Designing a minibinder against a bacterial PTS EIIA domain

The target is a bacterial PTS EIIA type-2 domain-containing protein, or possibly one domain of it. The site combines a helical face with neighbouring loops and a strand, offering hydrophobic patches bordered by basic residues. All structures and binding outcomes here are computational predictions, not experimental measurements.

Target sequence: MILTQILNPSCIKVPLEGKDKESVITELVDLLNGAGLLLDREVVLEAILSREQTRSTGIGSGIAIPHGKCKGVKDLVMAIGIAAEPIDFQSIDGKPIKVVVLLASPQDRTGPHIQALARISRLMLDEKFKEKLADSNSPQEVYNYVSEKENE

Starting binder, 72 residues: QFFYEAIREALSVIRLIIRLLIEVASNSSRSSEDKRHKRRFLLHFIQMLFEELVEEFEYFRRKAREAIKHSQ

This is the structural model for those sequences.
Amino acid sequence: MILTQILNPSCIKVPLEGKDKESVITELVDLLNGAGLLLDREVVLEAILSREQTRSTGIGSGIAIPHGKCKGVKDLVMAIGIAAEPIDFQSIDGKPIKVVVLLASPQDRTGPHIQALARISRLMLDEKFKEKLADSNSPQEVYNYVSEKENE
Amino acid sequence: QFFYEAIREALSVIRLIIRLLIEVASNSSRSSEDKRHKRRFLLHFIQMLFEELVEEFEYFRRKAREAIKHSQ
Repeated sequence: MILTQILNPSCIKVPLEGKDKESVITELVDLLNGAGLLLDREVVLEAILSREQTRSTGIGSGIAIPHGKCKGVKDLVMAIGIAAEPIDFQSIDGKPIKVVVLLASPQDRTGPHIQALARISRLMLDEKFKEKLADSNSPQEVYNYVSEKENE
Repeated sequence: QFFYEAIREALSVIRLIIRLLIEVASNSSRSSEDKRHKRRFLLHFIQMLFEELVEEFEYFRRKAREAIKHSQ
């Protein structure tokens, strides 16, 4: 049980207001910044957008995991957004996405970053779980589903 | 201390990649579309982890260069 130690409902947005890759990334970075979790919003945003340009984090099955490492955070932070309508994320499988999990990590620590990515990927193997997230109507519902799935 | 921690982190990433590759092998059955979908998803995720490992190696190289520079 790791994800719910770094996720709280104030960093979950349902639905996302953005309708494209850059706007949803910006929206979730701003959500983290509004929660007081960022040292430097611009540095975080640039790191994540730059990483996304290298290779889309839309890894398939309706999920995108935009992420970056930079000096703009003190500790690993996470935000989750559920799109109102499927978004073109230039996903590797060519399908639009509904669930965005955004991560920002300190430059000098890799372990927690990769562990969070691995945990997210394992949860997203469960198609019922993904459907519950995609159909969620509130941040609290998303948080509860993540918590329930991690405790299984 | 610096090199020991960097090596420990790299080994942790390598162990994770190996575990995921084993999971891909266990999903190599051609019995259902669900299993093929899961294999493709896992392979894309492994590719993403490999990219993170490369970036960690580059970061480690930069830290090692800084340490050498300060010892001169």

In the computed starting complex, the binder's second helix makes most of the contacts. Its Phe41 and Phe45 rest against target Ile59, while its Glu51, Glu52 and Glu56 meet the target's Arg51, Arg55 and Lys69. Each mutant is built on the best design so far, the incumbent, and compared with it.

1. The mutant E23K, H44F, E52R ranks lower. In the incumbent, binder Glu23 pairs with target Arg122, binder His44 touches target Ile92, and binder Glu52 engages target Arg51, His67 and His113. The mutant cannot be placed reliably, but turning acids into bases beside arginines plausibly replaces attraction with repulsion.

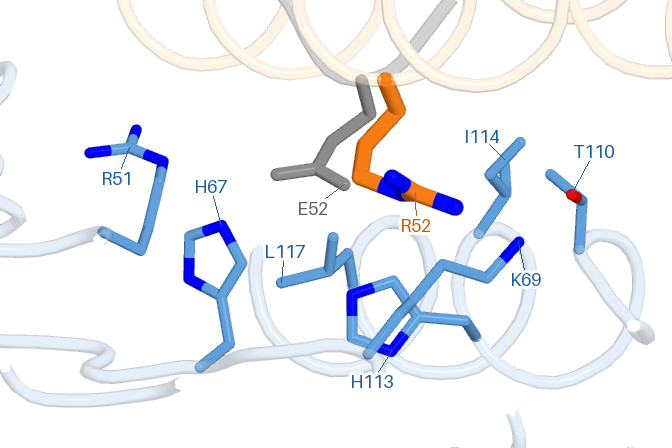
E52R is shown near target Arg51, His67, Lys69 and His113, with the old side chain gray, the new one orange and target residues blue. These views use one predicted model apiece and draw its polar contacts as dashes; a bond that most other predictions lack is treated as absent in the text.

2. E23Y, L49F and E56D leave the ranking about level and are not kept. Binder Tyr23 trades a salt bridge for packing against target Arg122 and Leu125, and binder Phe49 reaches target Leu117 and Ala118. The binder's shorter Asp56 still pairs with target Lys69. Gains and losses may cancel.

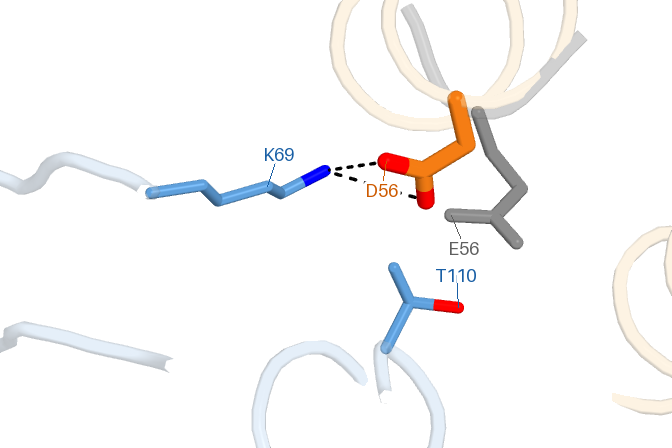
E56D is shown with target Lys69 and Thr110.

3. Together, F45R, E52K and E56D are predicted to diminish binding. No dependable model of this complex emerges. Binder Phe45 normally lies against target Ile59, Leu117 and Ala118, a nonpolar setting that probably suits arginine poorly, and the charge of binder Glu52 is again reversed.

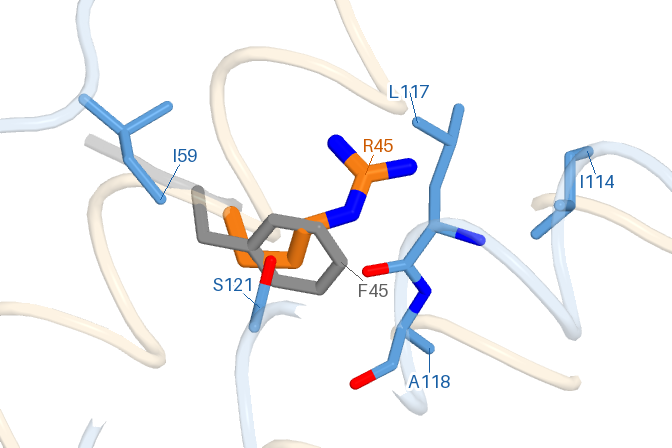
F45R is shown among target Ile59, Leu117, Ala118 and Ser121.

4. R40V alone is predicted to boost binding and becomes the incumbent. On the binder's second helix, Arg40 has no lasting partner, whereas Val40 lies against target Asp93. The binder also repositions: its Phe2 meets target Gly111, Pro112 and Gln115, and its Arg19 leaves the like-charged target Arg122. The benefit may owe as much to this rearrangement as to the valine's own contact.

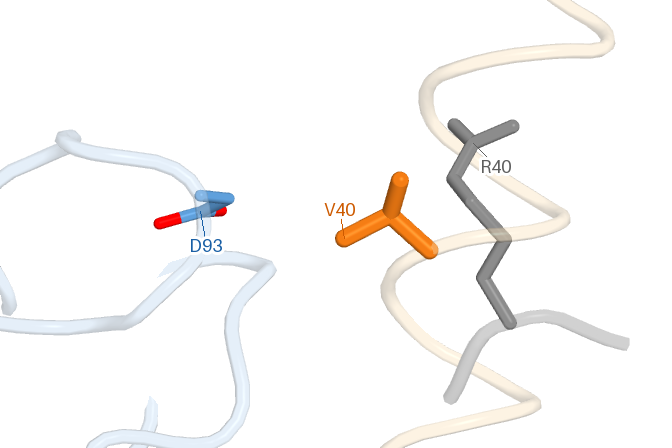
R40V is shown beside target Asp93.

5. With A6S, I7Y and H44Q, the mutant ranks far lower, and its placement is uncertain. In the incumbent, binder Ala6 sits against target Gly111, binder Ile7 grazes target Ile114, and binder His44 contacts target Ile59 and Ile92. A bulky tyrosine might crowd the interface, but the swaps are not tested separately.

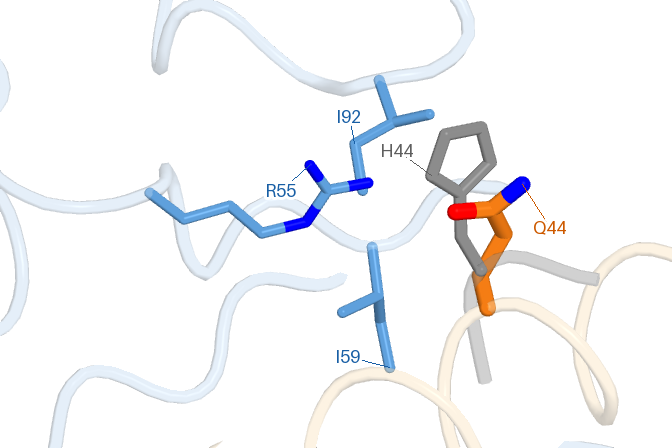
H44Q is shown with target Arg55, Ile59 and Ile92.

6. F3D with E56A outperforms the incumbent in silico, and both carry forward. Binder residue 3 moves its contact from target Thr110 to Gly111. Binder Ala56 rests on target Thr110, giving up the salt bridge to target Lys69, which binder Glu52 takes over. The binder's Met48 and Leu49 gain contacts with target Ile65 and Ala118, respectively, suggesting a more snugly seated helix.

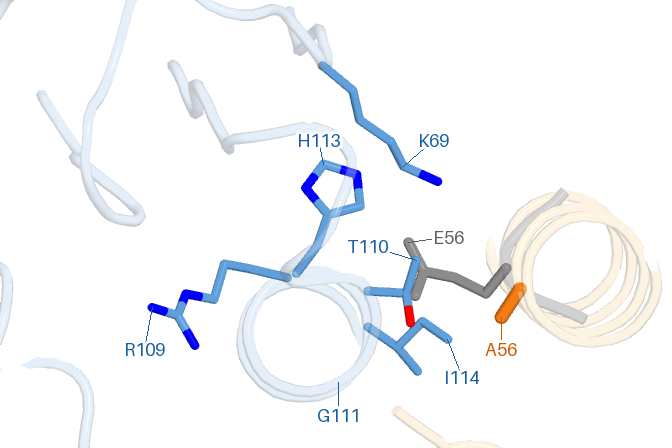
E56A is shown near target Lys69, Thr110, Gly111 and Ile114.

7. V13T, R39I and E55D are expected to help, and this mutant takes over. Binder Thr13 stays against target Arg122 and adds a hydrogen bond, which valine's side chain cannot make. Binder Ile39 has no regular partner, and binder Asp55 preserves a salt bridge to target Lys69. The new hydrogen bond is a plausible contributor, though it is never isolated.

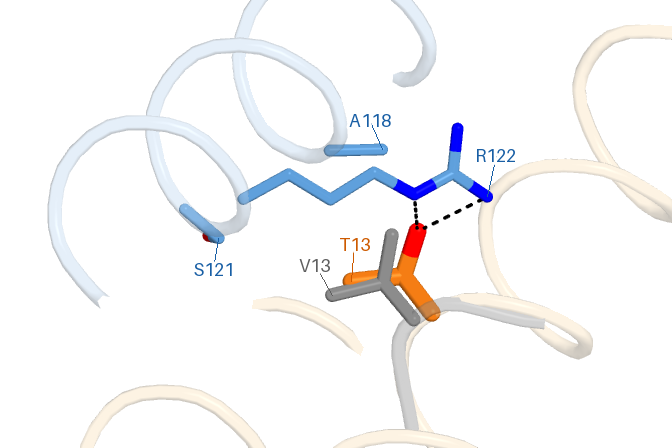
V13T is shown with target Ala118, Ser121 and Arg122.

8. The pair A10P and L49A underperforms by a wide margin in silico. Trimming binder Leu49 removes its packing against target Leu117 and Ala118. Binder Pro10 touches target Ile114, but proline tends to distort a helix. The binder shifts, and its first helix loses contacts with target Gly111 and Arg119. Either swap could be responsible.

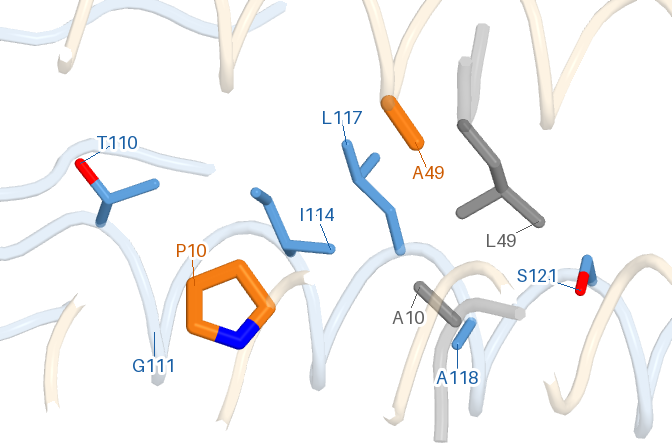
L49A and A10P are shown near target Ile114, Leu117 and Ala118.

9. Y4F, A6E and S12G are expected to hurt. Binder Glu6 extends from target Gly111 to Pro112 and Gln115, while binder Asp3 loses its contact. Binder residue 4 stays off the interface, and residue 12 still only skims target Arg122. These contacts explain little, although glycine may destabilize the first helix.

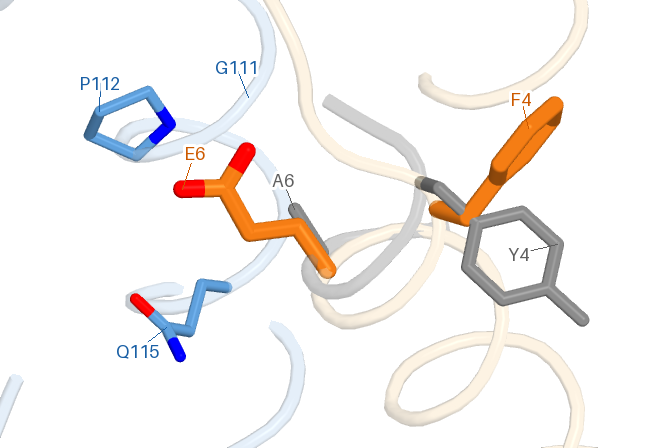
A6E and Y4F are shown with target Gly111, Pro112 and Gln115.

10. Combining S12E, L49F and E51R is predicted to diminish binding sharply. Reversing binder Glu51 removes salt bridges to target Arg51 and Arg55 and puts a positive charge beside them. Binder Phe49 adds contact with target Ser121, and binder Glu12 hardly reaches target Arg122. Since L49F is tolerated in mutant 2, albeit in another background, the reversal is the likelier cause.

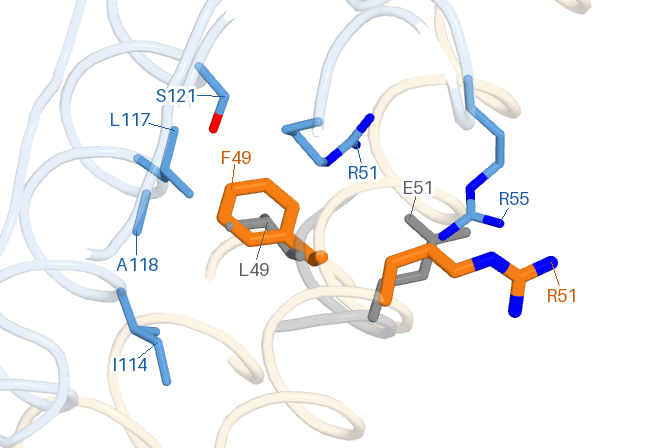
L49F and E51R are shown with target Arg51, Arg55, Leu117 and Ala118.

11. The mutant L16H, F45L, A64V ranks higher and becomes the incumbent. Binder Leu45 keeps target Ile59 and Ser121 but releases Ile65 and Met124. Binder His16 only brushes target Leu125, where leucine had packed, and binder Val64 makes no consistent contact. Thinner contacts do not explain the gain; perhaps leucine fits more easily at binder position 45.

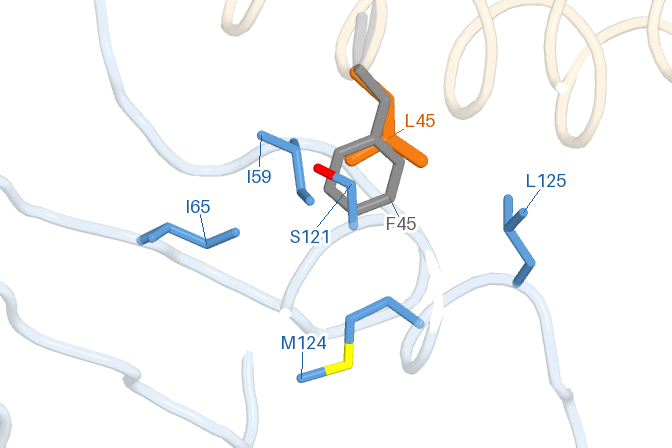
F45L is shown among target Ile59, Ile65, Ser121 and Met124.

12. A6E with H44S makes little predicted difference, so the incumbent stays. Binder Glu6 again reaches target Pro112 and Gln115, while binder Ser44 holds target Ile59 but loses Ile92. This suggests that A6E alone may not account for the decline in mutant 9.

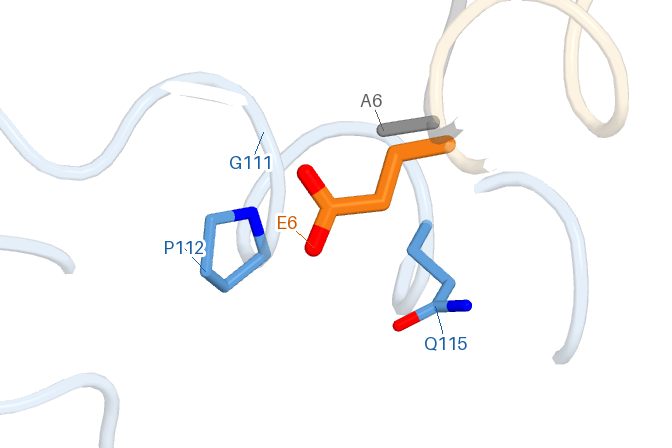
A6E is shown beside target Gly111, Pro112 and Gln115.

13. The single swap Q47V ranks about the same and is set aside. Binder Gln47 lies along target Arg55, which the shorter valine scarcely reaches. That packing appears dispensable, although a salt bridge gained between binder Asp55 and target Lys69 may compensate.

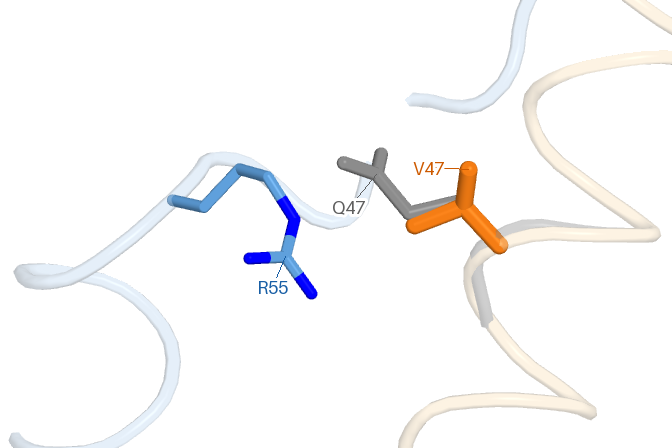
Q47V is shown next to target Arg55.

14. L20V and A56S are expected neither to help nor to hurt, and are dropped. Shortening binder Leu20 loses target Leu125, while binder Ser56 forms a hydrogen bond to target Thr110. Elsewhere, binder Thr13 gains target Ala118 and binder Leu53 loses target Ile114, so small changes may balance.

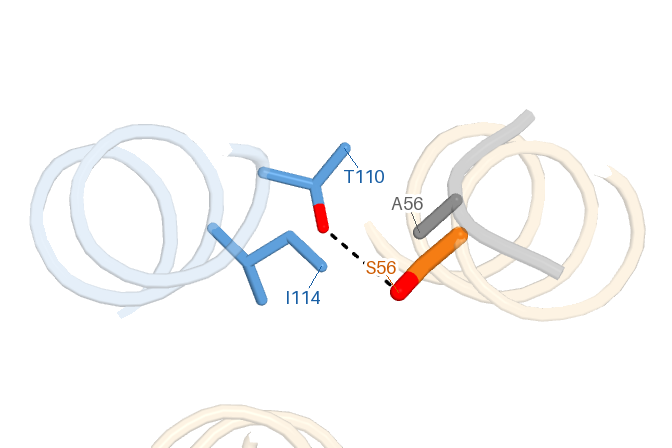
A56S is shown with target Thr110 and Ile114.

15. I17T, L21A and H44S roughly tie with the incumbent in silico, and it remains in place. Binder Thr17 largely withdraws from target Leu125, and binder residue 21 has no stable partner either way. Binder Ser44 loses target Ile92 but hydrogen-bonds to the backbone of target Ile59, again suggesting that a small polar residue is tolerated here.

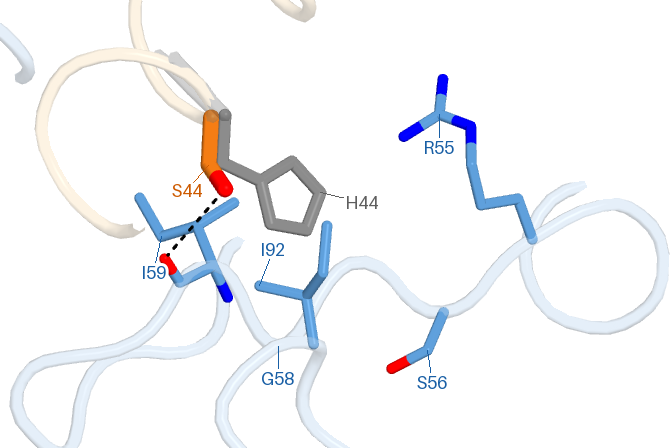
H44S is shown near target Gly58, Ile59 and Ile92.

16. With D3P, L20F and L45F, the design ranks lower. Binder Pro3 meets target Gly111, and binder Phe20 only grazes target Leu125. Restored binder Phe45 regains target Ile65 and Met124, yet the binder's Leu53 and Ala56 lose target Ile114 and Thr110. The larger ring may lever the helix away, which would fit mutant 11, but neither mutant isolates it.

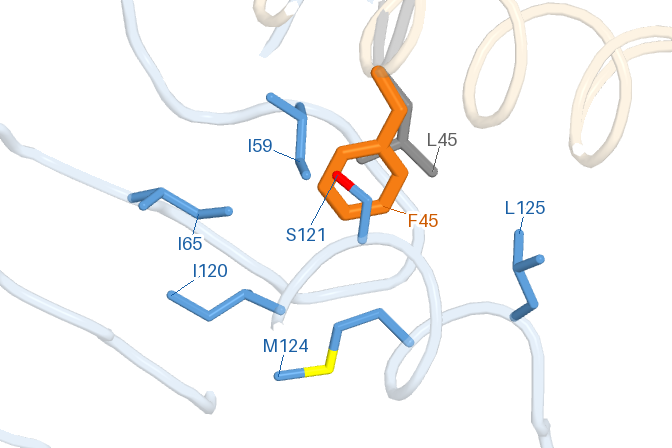
L45F is shown among target Ile59, Ile65, Ser121 and Met124.

The best design overall is mutant 11, which ranks far higher than the start and has a confidently predicted interface. It carries F3D, V13T, L16H, R39I, R40V, F45L, E55D, E56A and A64V.

Final sequence: QFDYEAIREALSTIRHIIRLLIEVASNSSRSSEDKRHKIVFLLHLIQMLFEELVDAFEYFRRKVREAIKHSQ

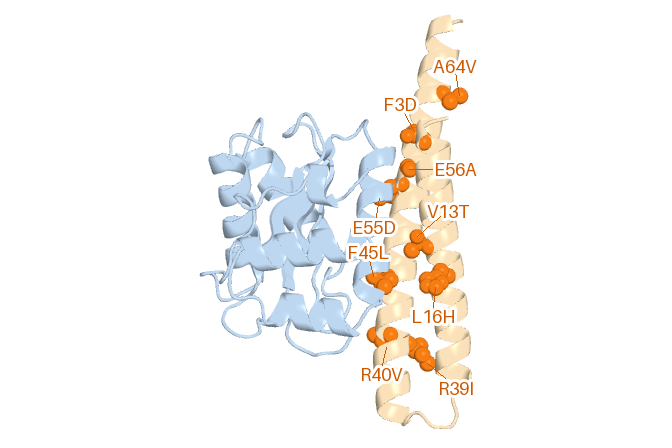
The final complex is shown with the target pale blue, the binder pale orange and side chains that differ from the start as orange spheres.

So what does this target want? The predictions favor a hydrophobic stripe on the binder's second helix, where Phe41, Leu45, Met48, Leu49 and Leu53 cover target Ile59, Ile65, Ile114, Leu117, Ala118 and Met124. Beside it they favor acids, with binder Glu51 facing target Arg55 and binder Glu52 engaging target His67, Lys69 and His113. On the binder's first helix, Glu9, Ser12 and Thr13 supply polar partners for target Gln115, Arg119 and Arg122.

Valine at binder position 40 is the only predicted gain traced to a single swap. With less certainty, the models prefer leucine to phenylalanine at binder position 45 and a small residue at 56, while tolerating serine at 44 and valine at 47. They argue against positive charge at binder positions 45, 51 and 52, against shrinking Leu49, and against proline or glycine in the middle of the first helix, though each of these warnings rests on swaps made in combination.